Changes to a minibinder against a Macro domain-containing protein

Target, Macro domain-containing protein: MGGQWELIMAAVKQRGDLTLFHGDAIVNAANERMLGGGGVDGAIHRAAGPELLKFCKAVPEVSPGVRCPTGKACVTPGAMLPARHVIHSVGPVYKNAQTSAPLLESTYASCLDAAKKNNFTKIAFPAISCGVYGYPLGEAAEVSACAGCLVHSTHETHAFSLTVSSSHSQIAVRSCVKSGGTLKEIHFYLMSDEAIRAWQHAAESELQPAD

Starting binder: MSEEARRMYQQFVVNFIQSLVQESGLSPEDALETAVEFFREKGYGDVADTLRRIVSGEGVSEEEFRRLREVARDTWDELRERAEERAREIRRRQ

The predicted pose of the binder on its target:
């Protein structure tokens, strides 16, 4: 496993800032109220400026205190972010794989459906639910990789691939959807070497070439 | 122009320049100059002027800002490539 993976490891360790991503959307690890929080949610709101909260407040509650249910996603404009939009998504508070994995799967599926509905070409994710929500990195990485396969099944017959780019400037994942779909790149912005290794391992497992 | 609007427009420009720095390795000043030159070359001289005015603290209209934001987003891939090339040129001279 030679130089290609070493270059990928170097690029991934440089850890780009999600809030600086240029593309159609960044995904926010939101809570159900959608009114901001800590972690990546706080960083996104700080970078986007106060209009983002204004957009979030305009989203109607589907039940008391809930604008975006766990497992779902909601799109707003990006305000002062370089990204055109934010996909606010709510992952589960981790309990165990059996109860939490279907919810995280639904969360990723909802984000990808939002991208499809809006004809997005490039989007970027954080490690959803892996902060204070407690989702173990290895398990979350596996769910995110499988969500890439779900995008494959809903776009076209052409293969979708999850690839970590070795570019000097960022981690990039190229969608392999060729015709009929718009989503071409999914990026993951990961905050630690452990998260990077987990996502790389999951990507290798999901995209394993024929030996 | 309200103080809130000034902070918002400056926030976007800071995010934009920082993103170009992150992707290219240019200094913030070289990134700004590269963007200005790029916009002028591509026929977006008005956008280049808007960018410089925001950086200098001058007022701009909401329409001018919205156009800057849209053009910056629409041309990003090409600008990033230009900035990466500029960074390589600078390294070769050193």
């Amino acid at each position: 496993m030679g130089g290609q993976w070493e270059l990928i490891m170097a690029a991934v360790k440089q850890r780009g800032d999600l809030t600086l991503f240029h593309g159609d959307a960044i995904v926010n690890a939101a809570n159900e109220r959608m009114l901001g929080g800590g972690g990546v949610d706080g960083a996104i709101h700080r970078a986007a400026g106060p209009e983002l909260l204004k957009f979030c407040k305009a989203v109607p509650e589907v039940s008391p205190g809930v604008r975006c249910p766990t497992g779902k996603a909601c799109v707003t404009p990006g305000a002062m972010l370089p990204a055109r939009h934010v996909i606010h998504s709510v992952g589960p508070v981790y309990k165990n794989a059996q109860t939490s994995a279907p919810l995280l799967e639904s969360t990723y599926a909802s984000c990808l459906d939002a991208a499809k509905k809006n004809n997005f070409t490039k989007i970027a994710f954080p490690a959803i639910s892996c902060g204070v929500y407690g989702y173990p990195l290895g398990e979350a990485a596996e769910v995110s990789a499988c969500a890439g396969c779900l995008v494959h099944s809903t776009h076209e017959t052409h293969a979708f691939s999850l690839t970590v780019s070795s570019s000097h400037s960022q981690i990039a994942v190229r969608s392999c959807v060729k015709s009929g779909g718009t989503l071409k790149e999914i990026h993951f912005y990961l905050m630690s070497d452990e998260a990077i290794r987990a996502w790389q391992h999951a990507a290798e497992s999901e995209l394993q070439p024929a030996d | 122009m309200s103080e809130e609007a000034r902070r918002m427009y400056q926030q976007f420009v800071v995010n934009f320049i920082q993103s170009l720095v992150q992707e290219s390795g240019l200094s913030p000043e070289d990134a700004l100059e590269t963007a200005v030159e790029f916009f002028r070359e591509k026929g977006y001289g008005d956008v280049a002027d808007t960018l410089r005015r925001i950086v200098s603290g001058e007022g701009v209209s909401e329409e001018e800002f919205r156009r800057l934001r849209e053009v910056a987003r629409d041309t990003w891939d090409e600008l990033r490539e230009r900035a990466e090339e500029r960074a390589r040129e600078i390294r070769r001279r050193q």

All structures and binding changes here are computational predictions, not measurements.

Round 1. The binder takes E4->R, N15->T and F16->L. In helix 1, E4 grazes target P50, N15 hydrogen-bonds to the backbone of target A47 and M80 and rests against P82, and F16 meets target H22. If these changes were made, binding would probably be severely compromised. No reliable pose emerges. Threonine may be too short for asparagine's hydrogen bonds, but the three effects cannot be separated.

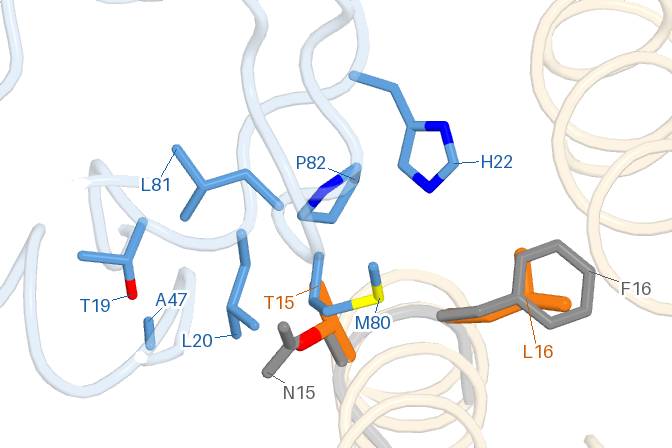
N15->T and F16->L overlaid on the earlier pose near target H22, A47 and M80, with old side chains gray, new ones orange and target residues blue. Here and below, any dashes link polar atoms that lie close in one sampled model; the text goes by what most predictions agree on, which may be fewer bonds.

Round 2. M8->Y replaces a helix 1 methionine lying against target E51 and M80. It greatly weakens predicted binding. The binder shifts, and Y8 contacts target P50 and M80, suggesting that a rigid ring fits less well than a flexible chain.

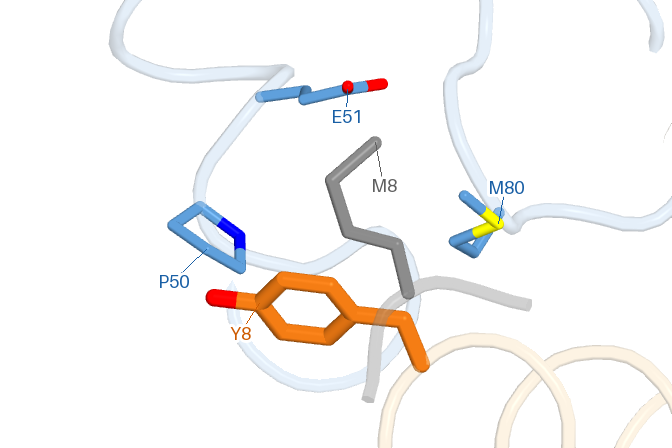
M8->Y with target P50, E51 and M80.

Round 3. M8->F and F12->Y alter two binder residues touching target M80, with F12 also reaching L81, while E70->K alters one with no lasting contact. Predicted binding goes down sharply, and the binder cannot be placed with confidence. A ring at position 8 is again a plausible cause.

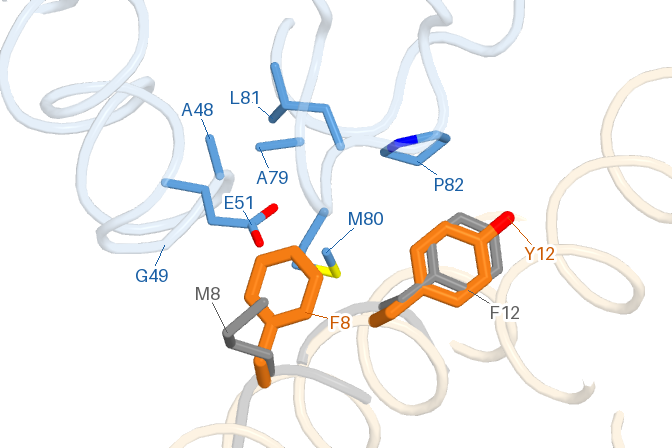
M8->F and F12->Y overlaid on the earlier pose near target E51, M80 and L81.

Round 4. R69->H, R73->E and D74->N all fall in binder helix 4. R69 hydrogen-bonds to the backbone of target A79, R73 to that of A79, L81, P82 and A83, and D74 forms a salt bridge with target R84. With these changes, binding would probably be badly compromised. The pose becomes uncertain, perhaps because so many polar contacts are disturbed together.

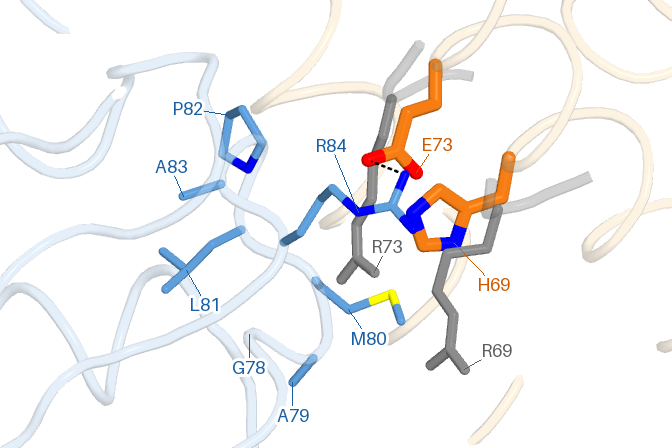
R73->E and R69->H along target residues G78 to R84.

Round 5. The changes are F16->L, E23->N and R73->M. Binder F16 touches target H22, E23 has no stable partner, and R73 bonds to the target loop around P82. The combination strongly weakens modelled binding. L16 only brushes H22, M73 lies against P82 and R84 without hydrogen bonds, and binder S19 stops packing against target L20. These losses may add up.

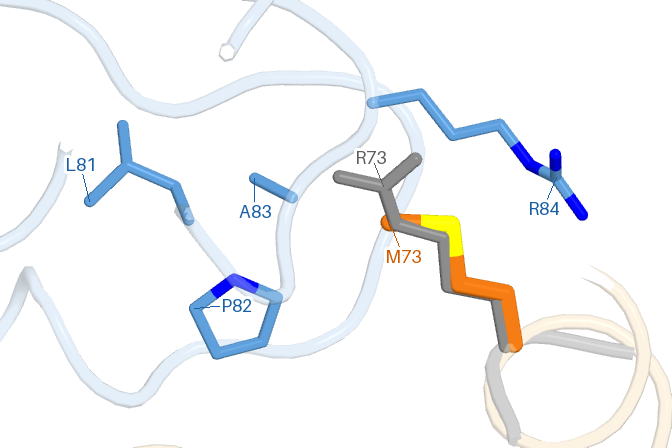
R73->M beside target P82 and R84, with the old binder overlaid on the new pose.

Round 6. R69->N replaces the binder arginine that hydrogen-bonds to the backbone of target A79. Predicted binding falls steeply, with no dependable pose. Asparagine can also donate hydrogen bonds, but probably cannot reach this far.

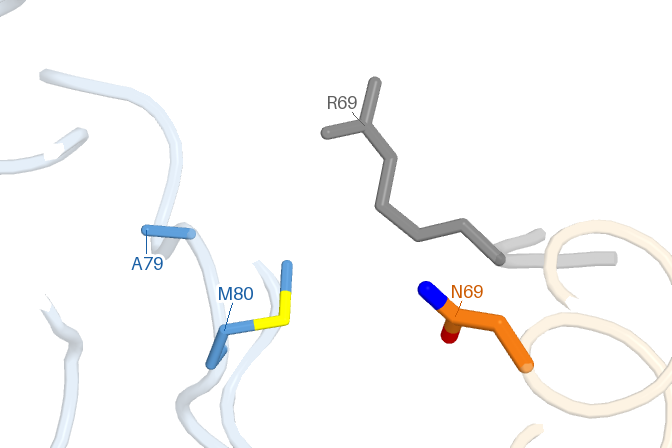
R69->N near target A79 and M80.

Round 7. Q18->L changes a helix 1 residue resting on target L20. If it were made, binding would probably be about the same. Leucine keeps the contact, which apparently does not need glutamine's amide. The starting binder remains the best design so far.

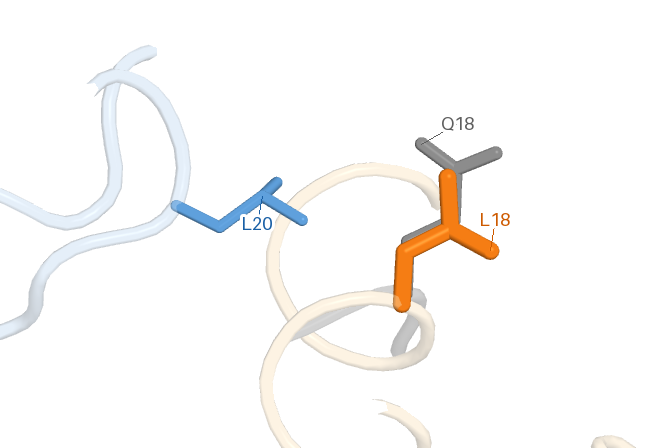
Q18->L next to target L20.

Round 8. W76->N replaces the helix 4 tryptophan that sits against target H22. It weakens predicted binding greatly and leaves the pose unresolved. A small amide likely cannot supply the broad surface that tryptophan offers the histidine ring.

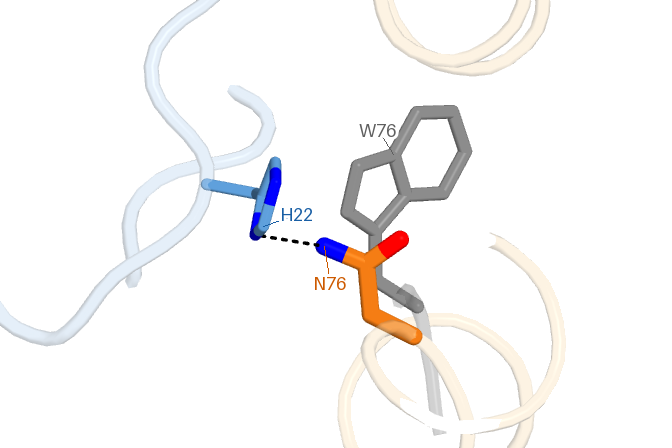
W76->N next to target H22.

Round 9. R73->W exchanges the binder arginine that touches target R84 and hydrogen-bonds to four backbone positions in the same loop. Predicted binding goes up, making this the best design so far. W73 packs against target H22 and R84 and keeps the bond to P82. Binder Q11 loses its packing with target A47, and binder D74 its salt bridge. The large ring may more than compensate by spanning two target loops and removing a positive charge beside R84.

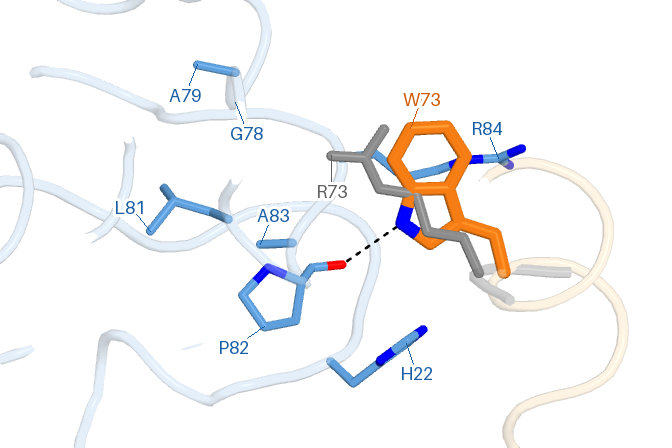
R73->W with target H22, P82 and R84.

Round 10. On the W73 design, N15->R replaces the asparagine bonded to the backbone of target A47 and M80. With this change, binding would probably be heavily compromised. No credible pose is found. Asparagine bridges two target segments here, and arginine is likely too long for the gap.

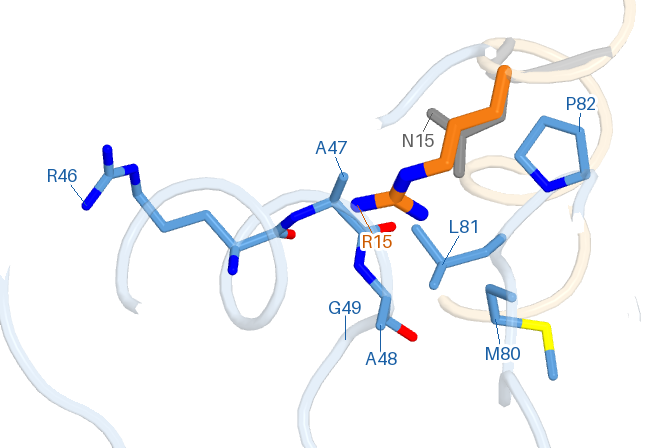
N15->R overlaid on the earlier pose near target A47, M80 and P82.

Round 11. N15->R is combined with A72->Y and W76->Y. Binder N15 bridges target A47 and M80, while A72 skims target H22 and W76 rests on it. The set markedly weakens predicted binding, again without a reliable pose. N15->R alone does as much, so little can be inferred about either tyrosine.

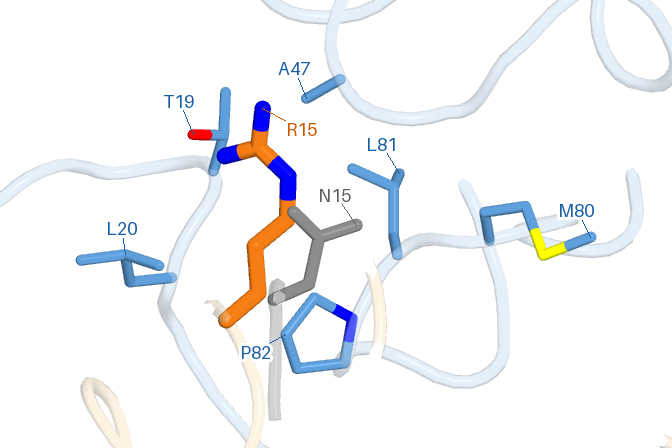
N15->R near target A47, M80 and P82.

Round 12. Helix 1 takes M8->Y, Q18->E and Q22->I. M8 touches target E51 and M80, Q18 touches target L20, and Q22 contacts target G16 and L20 while hydrogen-bonding to the D17 backbone. Modelled binding drops sharply, and the placement is uncertain. M8->Y could suffice, though E18 also brings negative charge near D17 and isoleucine has no hydrogen-bonding side chain.

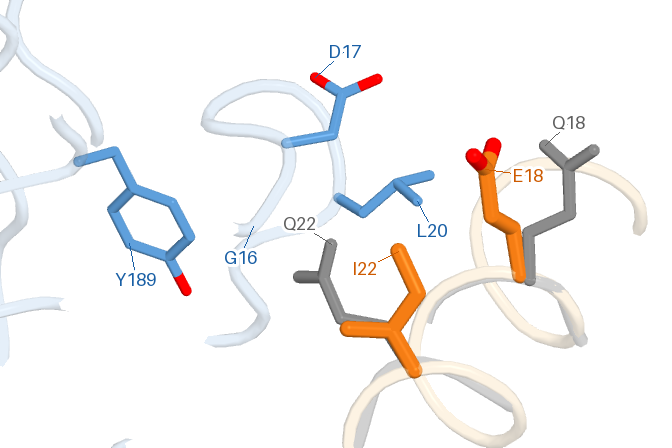
Q18->E and Q22->I overlaid on the earlier pose near target G16, D17 and L20.

Round 13. The changes are E23->Q, R69->S and D77->S. Binder E23 grazes target Y189, R69 bonds to target A79, and D77 forms a salt bridge with target K122. If these were made, binding would probably be severely compromised. Q23 and S77 have no lasting contacts, and S69 only brushes target R84. Binder E4 gains a salt bridge to target K54 and W73 reaches target G23, but binder F12 and F65 leave target M80, and F16 leaves H22. The short serines may no longer hold helix 4 in place.

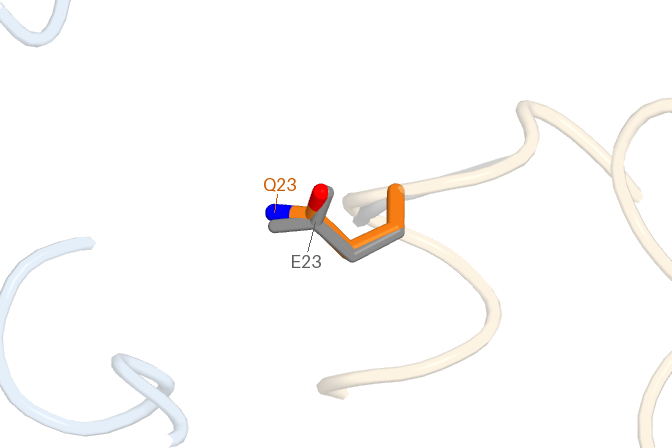
E23->Q, with the old binder overlaid on the new pose and no target residue close enough to draw.

Round 14. M8->E, F16->Y and E23->R alter binder residues that touch target E51 and M80, target H22 and, faintly, target Y189, respectively. Together they greatly weaken predicted binding. Y16 still meets H22, and R23 grazes target Q14. E8 keeps M80 but sits close to the like-charged E51, so repulsion is a likely contributor.

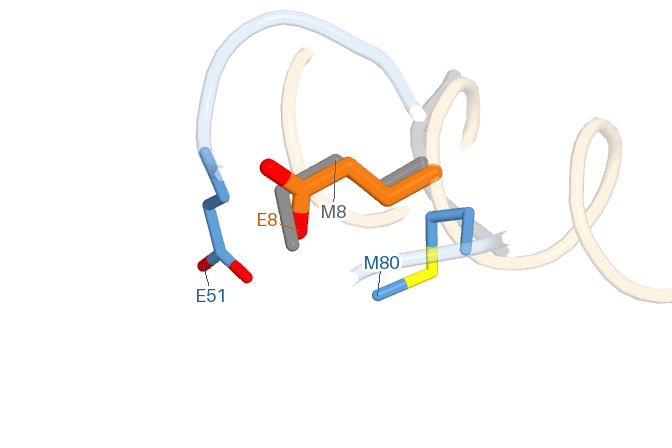
M8->E beside target E51 and M80.

Round 15. The binder takes R69->E, W73->I and E84->Y. R69 bonds to target A79, W73 contacts target H22, P82 and R84, and binder E84 has no stable partner. Predicted binding goes far down, with no trustworthy pose. Glutamate cannot donate arginine's hydrogen bond and isoleucine is much smaller than tryptophan, so either could be responsible.

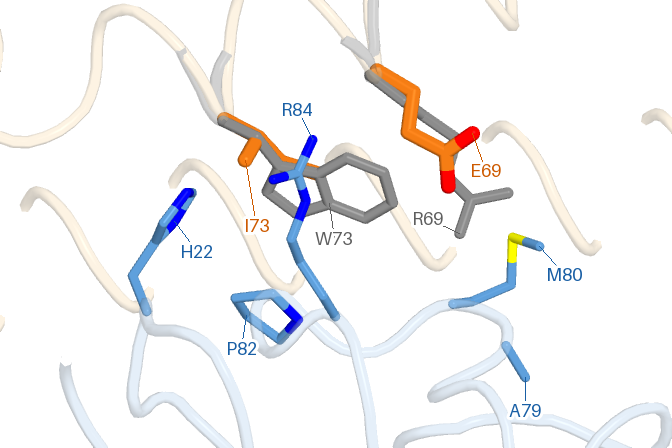
W73->I and R69->E overlaid on the earlier pose near target H22, A79 and R84.

Round 16. The changes are F12->Y, Q18->R and K42->Q. Binder F12 lies on target M80 and Q18 on target L20, while K42, in helix 2, makes no lasting contact. With these changes, binding would probably be improved, and this becomes the best design so far. Y12 and R18 keep those contacts, R18 adds a salt bridge to target D17, and Q42 stays off the interface. Binder Q11 gains a hydrogen bond to the target R46 backbone. W73 gains target G23 and D24 but loses its P82 bond, and binder F16 leaves H22. The salt bridge is a plausible explanation, although no change is isolated.

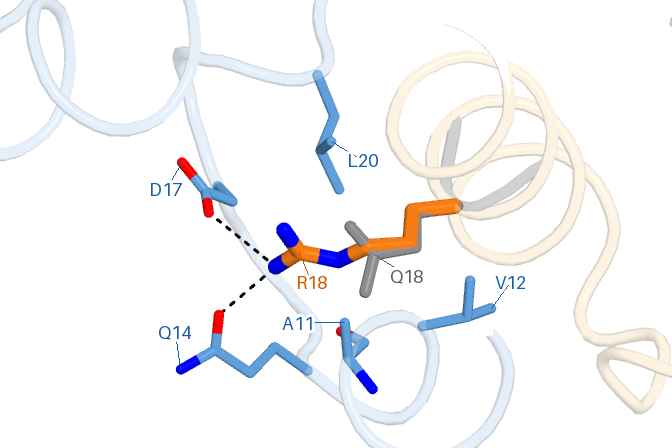
Q18->R near target D17 and L20, with the old binder overlaid on the new pose.

Round 17. On that design, Q11->N shortens a helix 1 residue that hydrogen-bonds to the backbone of target R46 and A47 and touches M80. It weakens predicted binding. The pose shifts, and N11 keeps A47 and M80 but loses R46, probably because it is one carbon shorter.

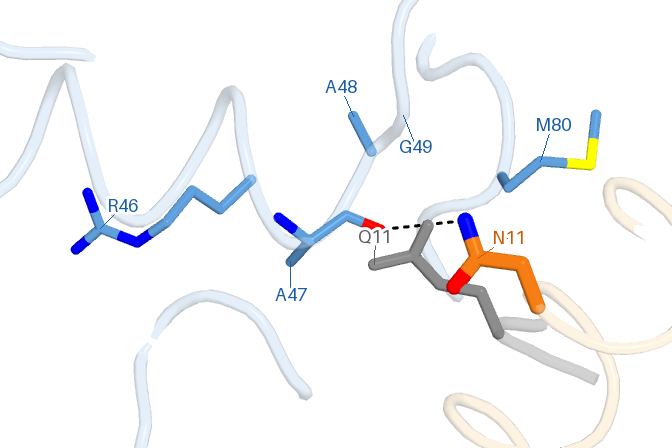
Q11->N with target R46, A47 and M80.

Round 18. I17->T changes a helix 1 residue with no persistent target contact. Predicted binding stays roughly put, and the change is not kept. T17 also makes no lasting contact. The binder moves, with W73 trading target G23 and D24 for the P82 hydrogen bond, an exchange that may be about even.

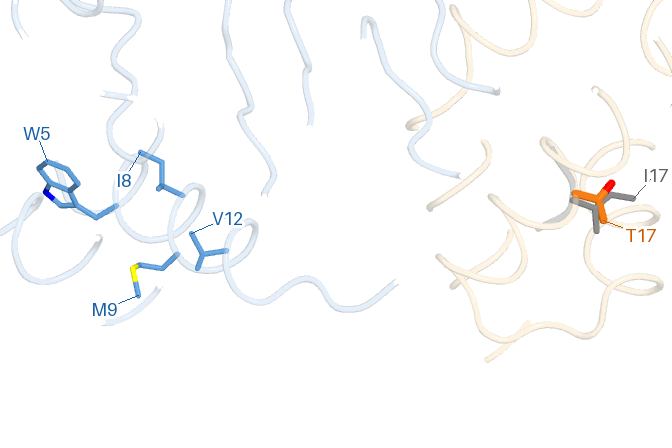
I17->T with target W5, I8, M9 and V12.

The best design overall comes from round 16 and carries F12->Y, Q18->R, K42->Q and R73->W. Its interface is modelled with confidence, and it is predicted to bind far better than the starting binder.

Final binder: MSEEARRMYQQYVVNFIRSLVQESGLSPEDALETAVEFFREQGYGDVADTLRRIVSGEGVSEEEFRRLREVAWDTWDELRERAEERAREIRRRQ

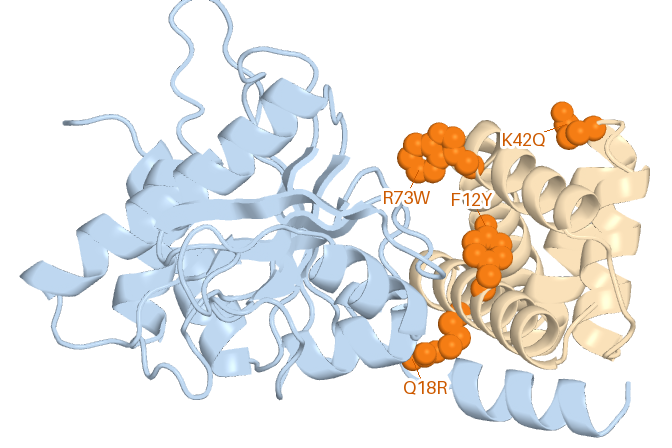
The final complex, with the target pale blue, the binder pale orange and side chains that differ from the start as orange spheres.

The predictions favor an interface carried by binder helices 1 and 4. Target M80 is surrounded by a flexible methionine at binder position 8 and aromatic residues at 12 and 65. Exposed target backbone suits hydrogen-bonding side chains of matching length: binder Q11 for R46 and A47, N15 for A47 and M80, and R69 for A79. Target H22 favors broad rings, with tryptophan at binder positions 73 and 76. Binder S19 and Q22 bond to the backbone of target L20 and D17, and binder R18 and D77 pair with the charges of target D17 and K122, though none of these four contacts is tested alone.

The predictions argue against shortening binder residues 11, 69 or 76, lengthening 15, or placing a ring at 8. With less certainty, they also disfavor acidic side chains near target E51 or D17.